Target: SET domain-containing protein-lysine N-methyltransferase, from Candidatus Aenigmatarchaeota archaeon (possibly one domain of it).

Target sequence: MIFAKLKVRNAAGNQKGVFAAENIENGKKMLDFPGKIVPEEKSNPLDLQISKNTVIRASSKNQIDNFLNHSCDPTACVKKKGEVFYLISIKNIKKGDEITFDYDTTDYDNKEFEFSCSCKSLKCRKMIRGFKYLDARQKKKLSRYLIPYLKRIFENQKK

Starting binder, the first template: MQPNVDFSEEIVTLEELEAVIEEYRNKDGILKREDLENGTIKYDYYKDGKLVERLVVKKDGENYVLLHLLFN

Predicted structure:
């Protein structure tokens, strides 16, 4: 389901992105992630990881969440409320701004789909490989936005 | 997860997989293989120092899932 006015359009070159079609206040639901549960070992590049062993696969290739890009300085995060995962704004978003989240707040080990990031953040990590490959300082910075299974891993790693 | 990548997915036999990999070895670019901890094999194909294609190979019973990613 989509809970805000959003639009898919070209971001840079032919790369698509999800953009706000209205102003969106901090802390608002924007969409959920409809689809089927697939074992993580069978994942494809567009699947959303929700546990060490499972991903959500979108119902179609044109589902809007498949166009969400990564940023190291994102506008949103993924949160679980009840049994449902939502994309939630983490700052005030102006109409026309891109909706992004940090992929390392959901992916554990993303070496098979790792990529170079050129976001404008001063703290850009350059290579996006999954939570597993973050150092302790990076993990702490992301800790408040971690999907629940990664939050549990993070807390256990602290002892 | 990989942003906005064009990809295809197919089930292939070992023989079919070996033929695909050999095609890339015969191209002008450089194919790099990395065996990942979960048994997945990643092949990165570079042309003029730029990563242009990726093959991700995952065992599927006696066959393999071959994901072919195309980068801009």
């Amino acid at each position: 389901m989509i809970f805000a006015k959003l639009k898919v359009r070209n971001a840079a070159g032919n790369q698509k992105g999800v953009f706000a079609a209205e102003n969106i206040e901090n802390g608002k639901k924007m969409l959920d992630f409809p689809g089927k549960i697939v074992p993580e070992e069978k994942s494809n590049p567009l699947d959303l990881q929700i546990s060490k062993n499972t991903v959500i696969r979108a119902s179609s290739k044109n589902q809007i969440d498949n166009f969400l890009n990564h940023s190291c300085d994102p506008t949103a995060c993924v949160k679980k409320k009840g049994e449902v995962f939502y994309l939630i704004s983490i700052k005030n978003i102006k109409k026309g701004d891109e909706i992004t989240f940090d992929y390392d707040t959901t992916d554990y080990d993303n070496k098979e789909f790792e990529f170079s990031c050129s976001c404008k953040s001063l703290k850009c990590r350059k290579m996006i490989r999954g939570f597993k490959y973050l150092d302790a300082r990076q993990k702490k910075k992301l800790s408040r936005y971690l999907i629940p299974y990664l939050k549990r891993i993070f807390e256990n790693q602290k002892k | 997860m990989q942003p906005n990548v064009d990809f295809s997915e197919e089930i292939v036999t070992l023989e079919e997989l070996e033929a695909v990999i050999e095609e890339y070895r015969n191209k002008d670019g450089i194919l790099k293989r990395e065996d990942l901890e979960n048994g997945t094999i990643k092949y990165d194909y570079y042309k003029d120092g730029k990563l242009v294609e990726r093959l991700v190979v995952k065992k599927d019973g006696e066959n393999y899932v071959l994901l072919h990613l195309l980068f801009n």

The structures here are computed, and so is every change in binding: a model predicts them, and nobody has measured them.

## Mutant 1: positions 59 and 69

The mutations are K to L at position 59 and L to F at position 69 of the binder. K59, on strand 4, has no steady contact with the target. L69, on strand 5, packs against the target's P45 and F113.

The pair is predicted to be strongly deleterious, and the template stays. The model no longer places the binder with confidence, so no new contacts can be read. Perhaps the larger, aromatic F69 fits poorly where L69 sat, but K59L may share the blame.

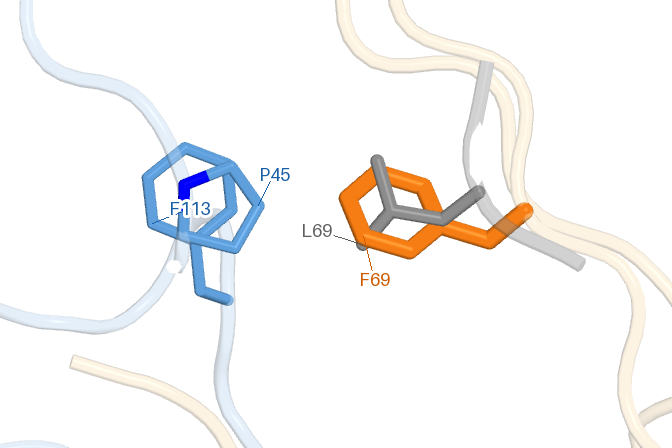
L to F at position 69 of the binder, with target residues P45 and F113; the old side chain is gray, the new one orange and the target blue. In every panel, a dashed line is a polar contact in that particular model; the text follows the consensus of the predictions, so the two can differ.

## Mutant 2: positions 36, 58 and 69

Three mutations come together: L to A at position 36, K to D at position 58 and L to V at position 69. In the template, L36 on strand 2 lies against the target's K111 and E112. K58 on strand 4 bonds through its side chain to the backbone of S43 and forms a salt bridge with E112. L69 covers P45 and F113.

Predicted binding is far weaker, and the template is unchanged. Again there is no trustworthy pose. One likely factor is charge: D58 would put a negative group where K58 meets the negative E112. The two trimmed leucines could also contribute.

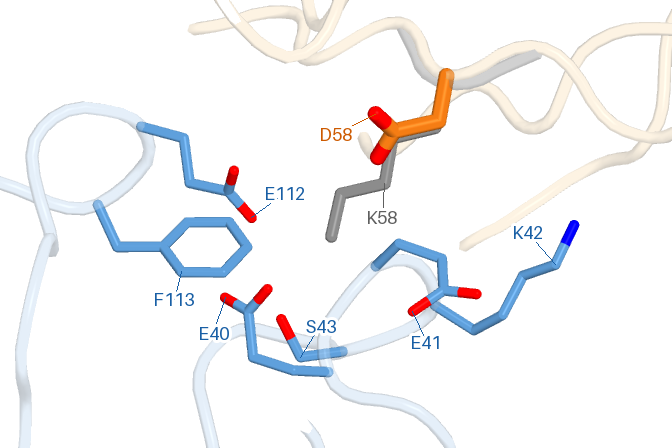
K to D at position 58, laid onto the earlier design's pose, with target residues E40, E41, K42, S43, E112 and F113.

## Mutant 3: positions 4 and 60

Here N becomes I at position 4, and D becomes E at position 60. N4, in the binder's first loop, packs on the target's Q15 and K16, and its side chain hydrogen-bonds to N69 and to the backbone of K16. D60 has no steady target contact.

This mutant is a poorer predicted binder, so the template holds. Its pose is too uncertain to show what replaces the old contacts. Isoleucine's side chain cannot hydrogen-bond, which plausibly costs N4's polar links, though D60E is not separated out.

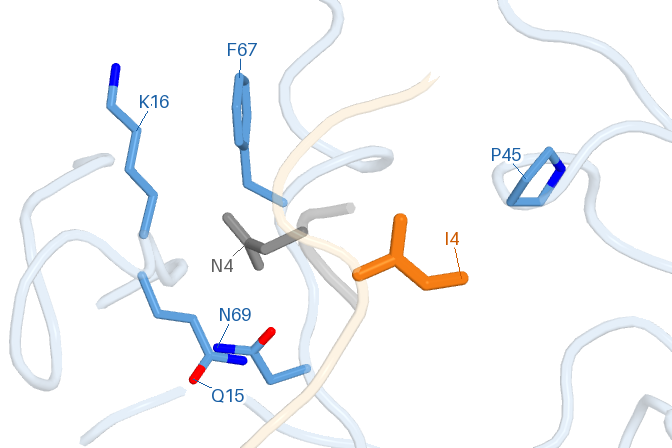
N to I at position 4, laid onto the earlier design's pose, with target residues Q15, K16, P45, F67 and N69.

## Mutant 4: positions 7 and 67

The mutations are F to V at position 7 and L to D at position 67. F7, on strand 1, packs on the target's N44, P45 and L46. L67, on strand 5, rests on F113.

The combination is predicted to be highly damaging; the template remains. No pose is reliable enough to describe. Both changes remove greasy surface, and D67 would also set a charge against the aromatic F113, so lost hydrophobic contact is a reasonable inference. Which mutation matters more is unknown.

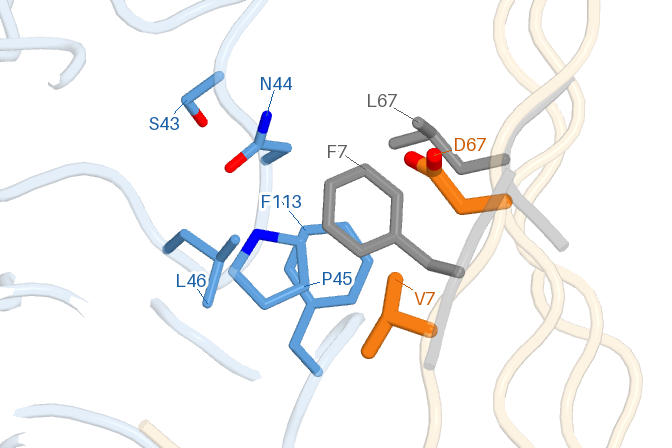
F to V at position 7 and L to D at position 67, with target residues S43, N44, P45, L46 and F113.

## Mutant 5: position 58

A single mutation, K to R at position 58. K58 holds the backbone of the target's S43 by a side-chain hydrogen bond and pairs with E112 in a salt bridge.

The mutation is expected to help by a large margin, and R58 joins the template. R58 keeps both the bond to S43's backbone and the salt bridge, while V56 nearby stops packing on F113. Arginine preserves the positive charge that suits E112, but the contacts alone do not explain so large a gain.

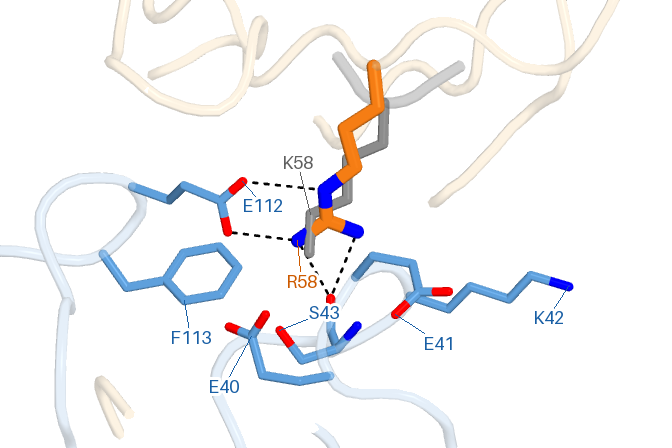
K to R at position 58, with target residues E40, E41, K42, S43, E112 and F113.

## Mutant 6: positions 36 and 72

On the R58 template, L becomes Q at position 36 and N becomes Y at position 72. L36 packs on the target's K111 and E112; N72, at the chain's end, only brushes N14.

Predicted binding is much weaker, and the template stays. Q36 makes only marginal contact with K111 and E112. Y72 now packs on N14, and Q2 gains a side-chain hydrogen bond to E114's backbone, yet neither gain offsets the loss. The polar Q36 may give up hydrophobic cover that L36 provides.

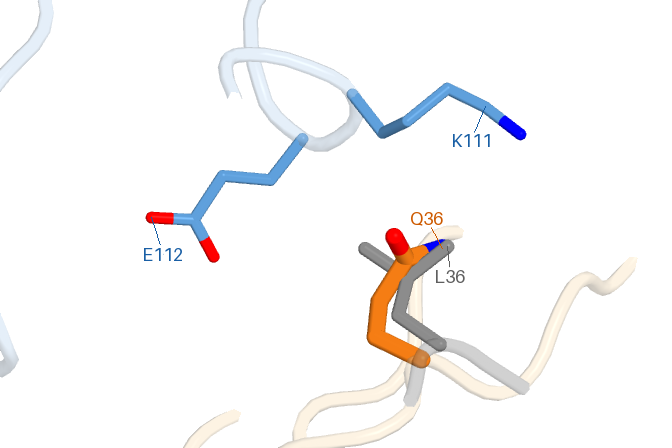
L to Q at position 36, with target residues K111 and E112.

## Mutant 7: positions 54 and 56

Two neighbors on strand 4 change: R to K at position 54 and V to N at position 56. R54's side chain hydrogen-bonds to the backbone of the target's E112 and E114. V56 packs on E112.

The pair is predicted to be deleterious and is not carried forward. K54 keeps its charge but is left only grazing E112 and E114, without the hydrogen bonds. N56 still packs on E112 and adds a side-chain bond to its backbone. The loss of R54's bonds is the likelier cause, though the two mutations are not tested apart.

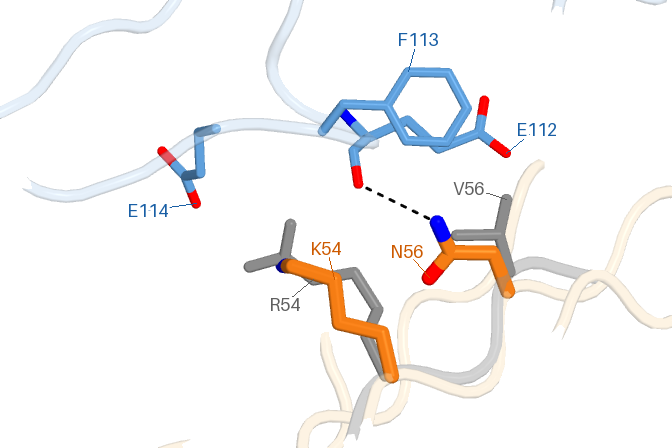
R to K at position 54 and V to N at position 56, with target residues E112, F113 and E114.

## Mutant 8: positions 36, 54 and 58

The mutations are L to Y at position 36, R to H at position 54 and R to E at position 58. L36 covers the target's K111 and E112, R54 bonds to the backbone of E112 and E114, and R58 bonds to S43's backbone and salt-bridges E112.

This is a far poorer predicted binder, and the template is kept. The pose is not confident. E58 would bring like charge toward E112 in place of a salt bridge, a probable part of the problem, but three contact positions change at once.

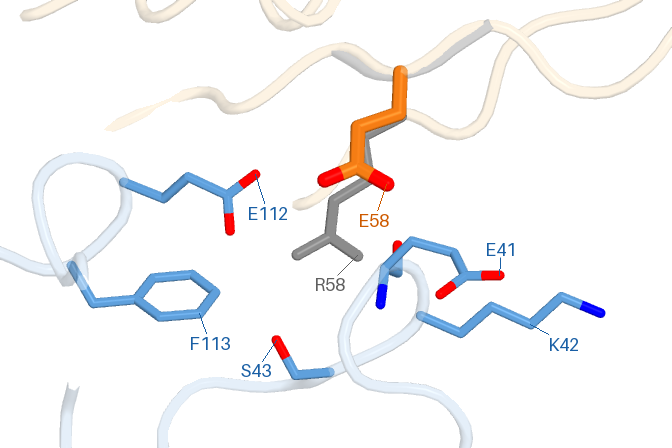
R to E at position 58, laid onto the earlier design's pose, with target residues E41, K42, S43, E112 and F113.

## Mutant 9: positions 3, 7 and 34

P becomes A at position 3, F becomes I at position 7 and E becomes L at position 34. P3 packs on the target's Y103, and F7 on N44, P45 and L46. E34, on strand 2, forms a salt bridge with K111 but sits close to the like-charged E114.

The trio is expected to hurt, so the template does not move. I7 keeps all three of F7's contacts, but A3 makes only slight ones and L34 none that last. M1 also lets go of L48, while V56 regains F113 and R58 packs on K42. Losing the E34 salt bridge may contribute; the share of each mutation is open.

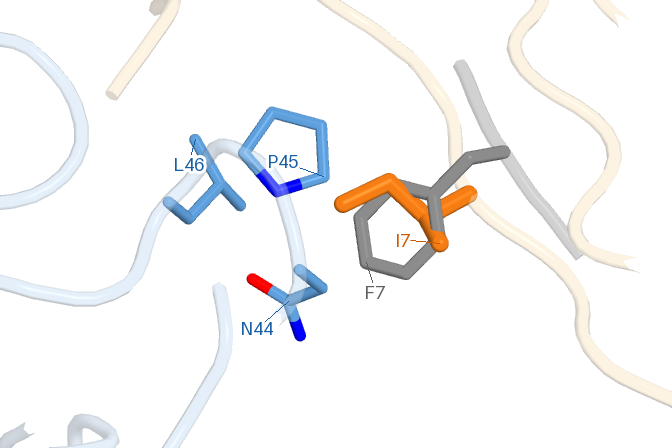
F to I at position 7, with target residues N44, P45 and L46.

## Mutant 10: position 42

One mutation, K to Y at position 42 on strand 3. K42's side chain hydrogen-bonds to the backbone of the target's K111 and forms a salt bridge with E114. It also packs on E112, and its charge lies near that of K111.

The change is predicted to be severely damaging, and K42 stays. Y42 still packs on E112 but has neither the bond to K111 nor the salt bridge, and L36 loses its packing on K111 and E112. R54 and R58 pick up new backbone bonds, to K111 and E41. A neutral tyrosine cannot replace lysine's charge beside E114, which probably accounts for much of the loss.

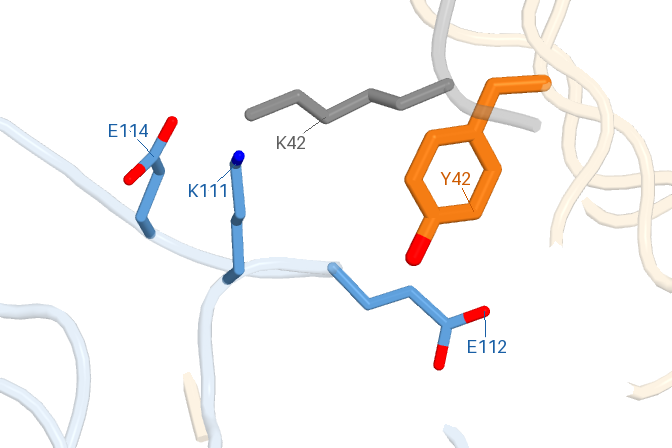
K to Y at position 42, with target residues K111, E112 and E114.

## Mutant 11: positions 14 and 40

The mutations are L to P at position 14 and T to S at position 40. L14, on helix 1, has no steady target contact. T40, on strand 3, hydrogen-bonds to the target's E112 and packs on it.

The pair is predicted to be advantageous, and both mutations enter the template. S40 keeps the hydrogen bond but not the packing, and N38 gains a bond to E112, while K42 stops packing there. P14 still touches nothing on the target. The extra polar contact at E112 may help, but the gain cannot be assigned to either mutation.

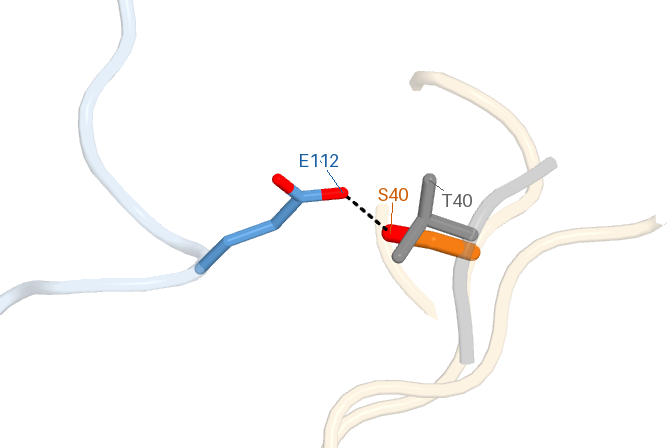
T to S at position 40, with target residue E112.

## Mutant 12: positions 1, 38 and 69

M becomes R at position 1, N becomes S at position 38 and L becomes I at position 69. M1 packs on the target's L48, F101 and Y103, and its backbone hydrogen-bonds to D107 and N110. N38 bonds to E112, and L69 packs on P45 and F113.

Predicted binding is about the same, and the template is retained. R1 gains salt bridges with E40 and D107 and several hydrogen bonds, but leaves L48, F101 and Y103. S38 barely reaches E112, and I69 keeps L69's contacts. New charge pairing may be balancing the lost hydrophobic packing.

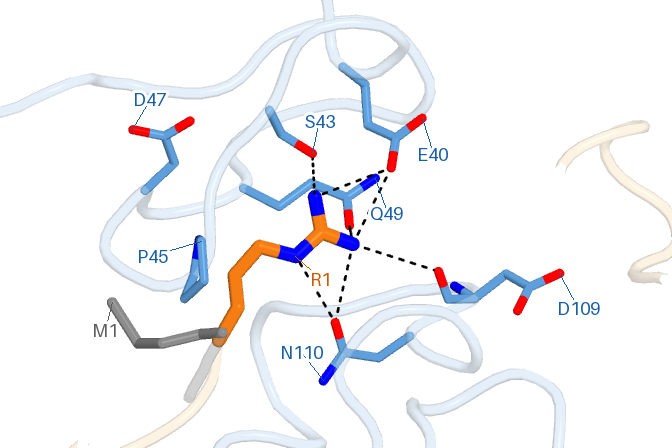
M to R at position 1, with target residues E40, S43, P45, D47, Q49, D109 and N110.

## Mutant 13: positions 2, 3 and 12

Three mutations: Q to L at position 2, P to V at position 3 and V to I at position 12. Q2 shares a backbone-to-backbone hydrogen bond with the target's P45 and packs on F113 and F115. P3 packs on Y103. V12, on strand 1, has no steady target contact.

The mutant is a better predicted binder, and all three mutations are carried forward. L2 keeps every contact of Q2, V3 shifts to L46 and N69, and I12 remains without target contact. A hydrophobic side chain beside F113 and F115 plausibly suits position 2, but the three effects are not separated.

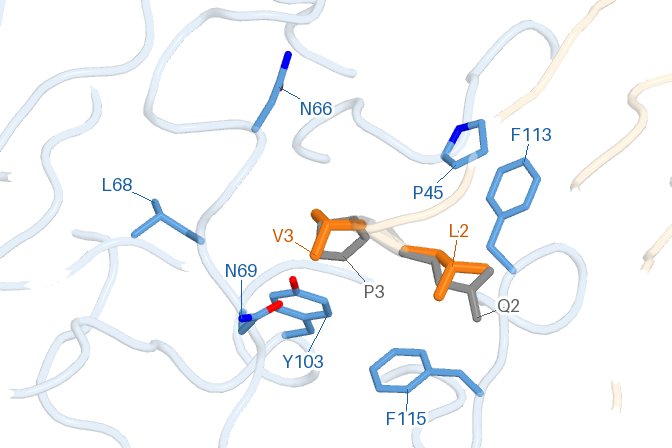
Q to L at position 2 and P to V at position 3, with target residues P45, N66, L68, N69, Y103, F113 and F115.

## Mutant 14: position 37

E becomes Q at position 37. E37, in a loop, forms a salt bridge with the target's K132 and has the like-charged D109 nearby.

The mutation is predicted to be neutral, and E37 stays in the template. Q37 replaces the salt bridge with a hydrogen bond to K132. Removing the charge gives up one attraction and one repulsion, which may roughly cancel.

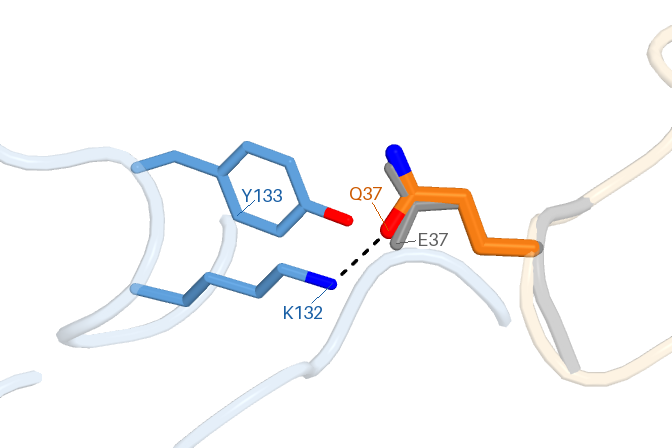
E to Q at position 37, with target residues K132 and Y133.

## Mutant 15: position 1

M becomes F at position 1. M1 packs on the target's L48, F101 and Y103, with backbone hydrogen bonds to D107 and N110.

Predicted binding is weaker, so M1 remains. F1 settles elsewhere, against N69, H70, Y103, F115 and C117, with a backbone bond to Y103. L2 loses its backbone bond with P45, and V3 its packing on N69. The bulkier aromatic ring probably does not fit M1's place and disturbs its neighbors.

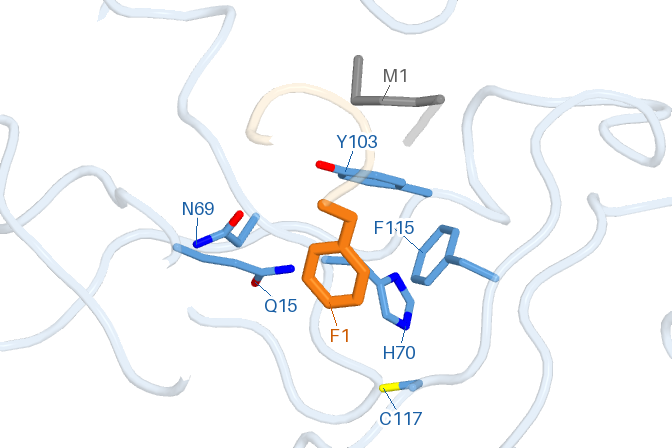
M to F at position 1, the old binder laid onto the new pose, with target residues Q15, N69, H70, Y103, F115 and C117.

## Mutant 16: position 34

E becomes D at position 34. E34 pairs with the target's K111 in a salt bridge and lies near E114, which carries the same charge.

The mutation is predicted to be tolerated, with no real change, and the template keeps E34. D34 retains the salt bridge and the nearby like charge; K42 is no longer close to K111. The shorter acid carries the same charge, a likely reason for the match.

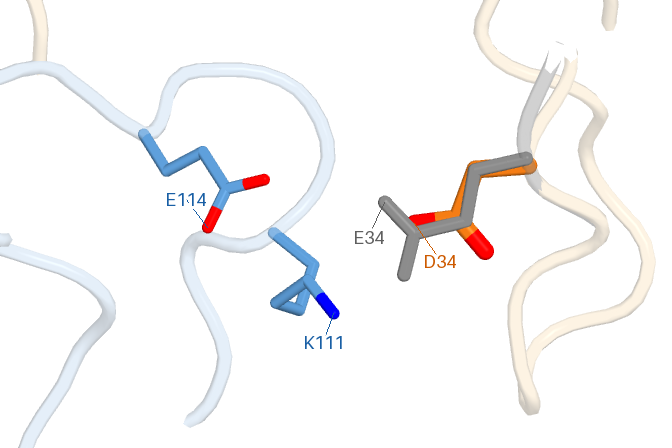
E to D at position 34, with target residues K111 and E114.

## Mutant 17: positions 2 and 58

L becomes D at position 2, and R becomes K at position 58. L2 packs on the target's F113 and F115 and shares a backbone bond with P45. R58 bonds to S43's backbone and salt-bridges E112.

The pair is expected to hurt badly, and the template stands. K58 keeps its contacts and adds a bond to E41's backbone. D2 turns to Q15, H70 and F115, losing F113 and P45, while M1 loses F101 and its backbone bonds. A charged D2 likely suits the aromatic surroundings poorly, though R58K may also cost binding.

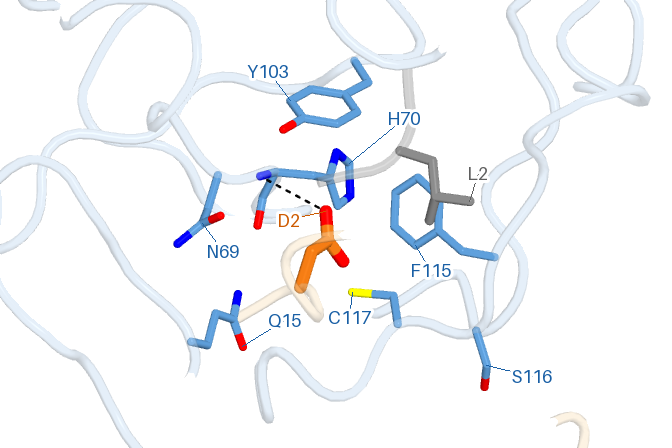
L to D at position 2, the old binder laid onto the new pose, with target residues Q15, N69, H70, Y103, F115, S116 and C117.

## Mutant 18: positions 3 and 54

V becomes T at position 3, and R becomes E at position 54. V3 packs on the target's L46 and N69. R54 bonds to the backbone of E112 and E114 and packs on E114.

Predicted binding is far weaker, and neither mutation is kept. The pose is not confident. E54 would bring negative charge toward E112 and E114, a likely source of repulsion, while the part played by T3 is unresolved.

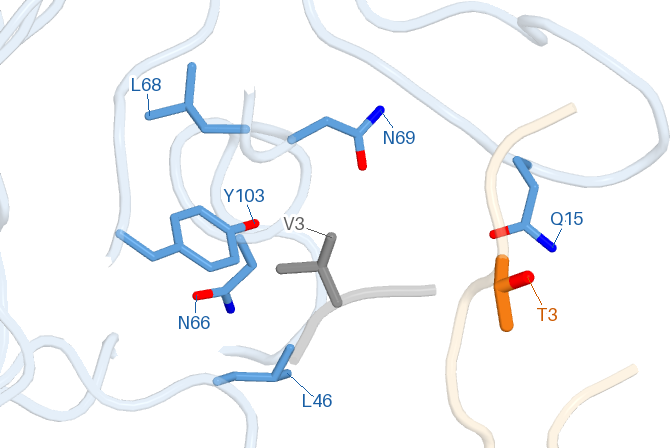
V to T at position 3, laid onto the earlier design's pose, with target residues Q15, L46, N66, L68, N69 and Y103.

## The final template

The overall best is the template from mutant 13. It carries L2, V3, I12, P14, S40 and R58, and is a far better predicted binder than the start, in a confidently modelled pose.

Final binder sequence: MLVNVDFSEEIITPEELEAVIEEYRNKDGILKREDLENGSIKYDYYKDGKLVERLVVRKDGENYVLLHLLFN

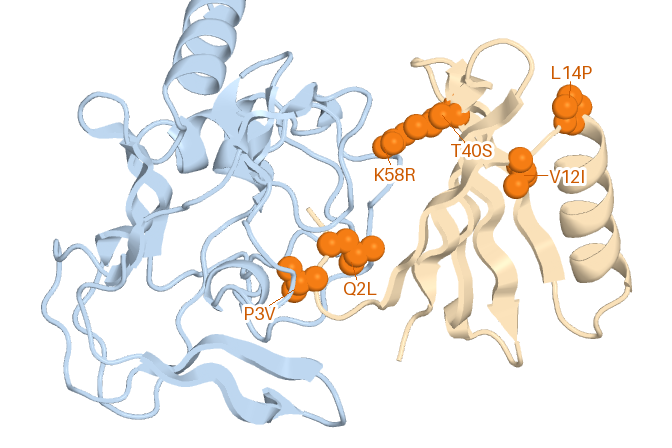
The whole final complex, target pale blue and binder pale orange, with the side chains that differ from the start as orange spheres.

## What this target wants from a binder

The predictions favor positive side chains facing the target's acidic E112 and E114. Position 58 is best as arginine: K to R helps on its own, and both acidic versions fall in mutants that lose heavily. Position 42 favors lysine, since tyrosine alone is damaging. Position 54 favors arginine; lysine, histidine and glutamate all appear in losing mutants, though never alone.

Around P45, L46, F113 and F115, the binder does best with hydrophobic side chains: leucine at 2, 67 and 69, valine at 3 and phenylalanine at 7. Isoleucine at 69 sits in a neutral mutant. Leucine at 36, against K111 and E112, also looks worth keeping, as alanine, glutamine and tyrosine there all belong to losing mutants. Most of this evidence comes from combined mutations, so it is suggestive only.

At position 1, methionine is preferred to phenylalanine, while arginine appears in a neutral combination. Position 4 probably wants asparagine's polar side chain. Position 34 accepts either acid beside K111, and position 37 accepts E or Q near K132.

What to avoid, on these predictions, is acidic side chains at 54 and 58, charge at 2 or 67 among the aromatic residues, and the loss of lysine at 42.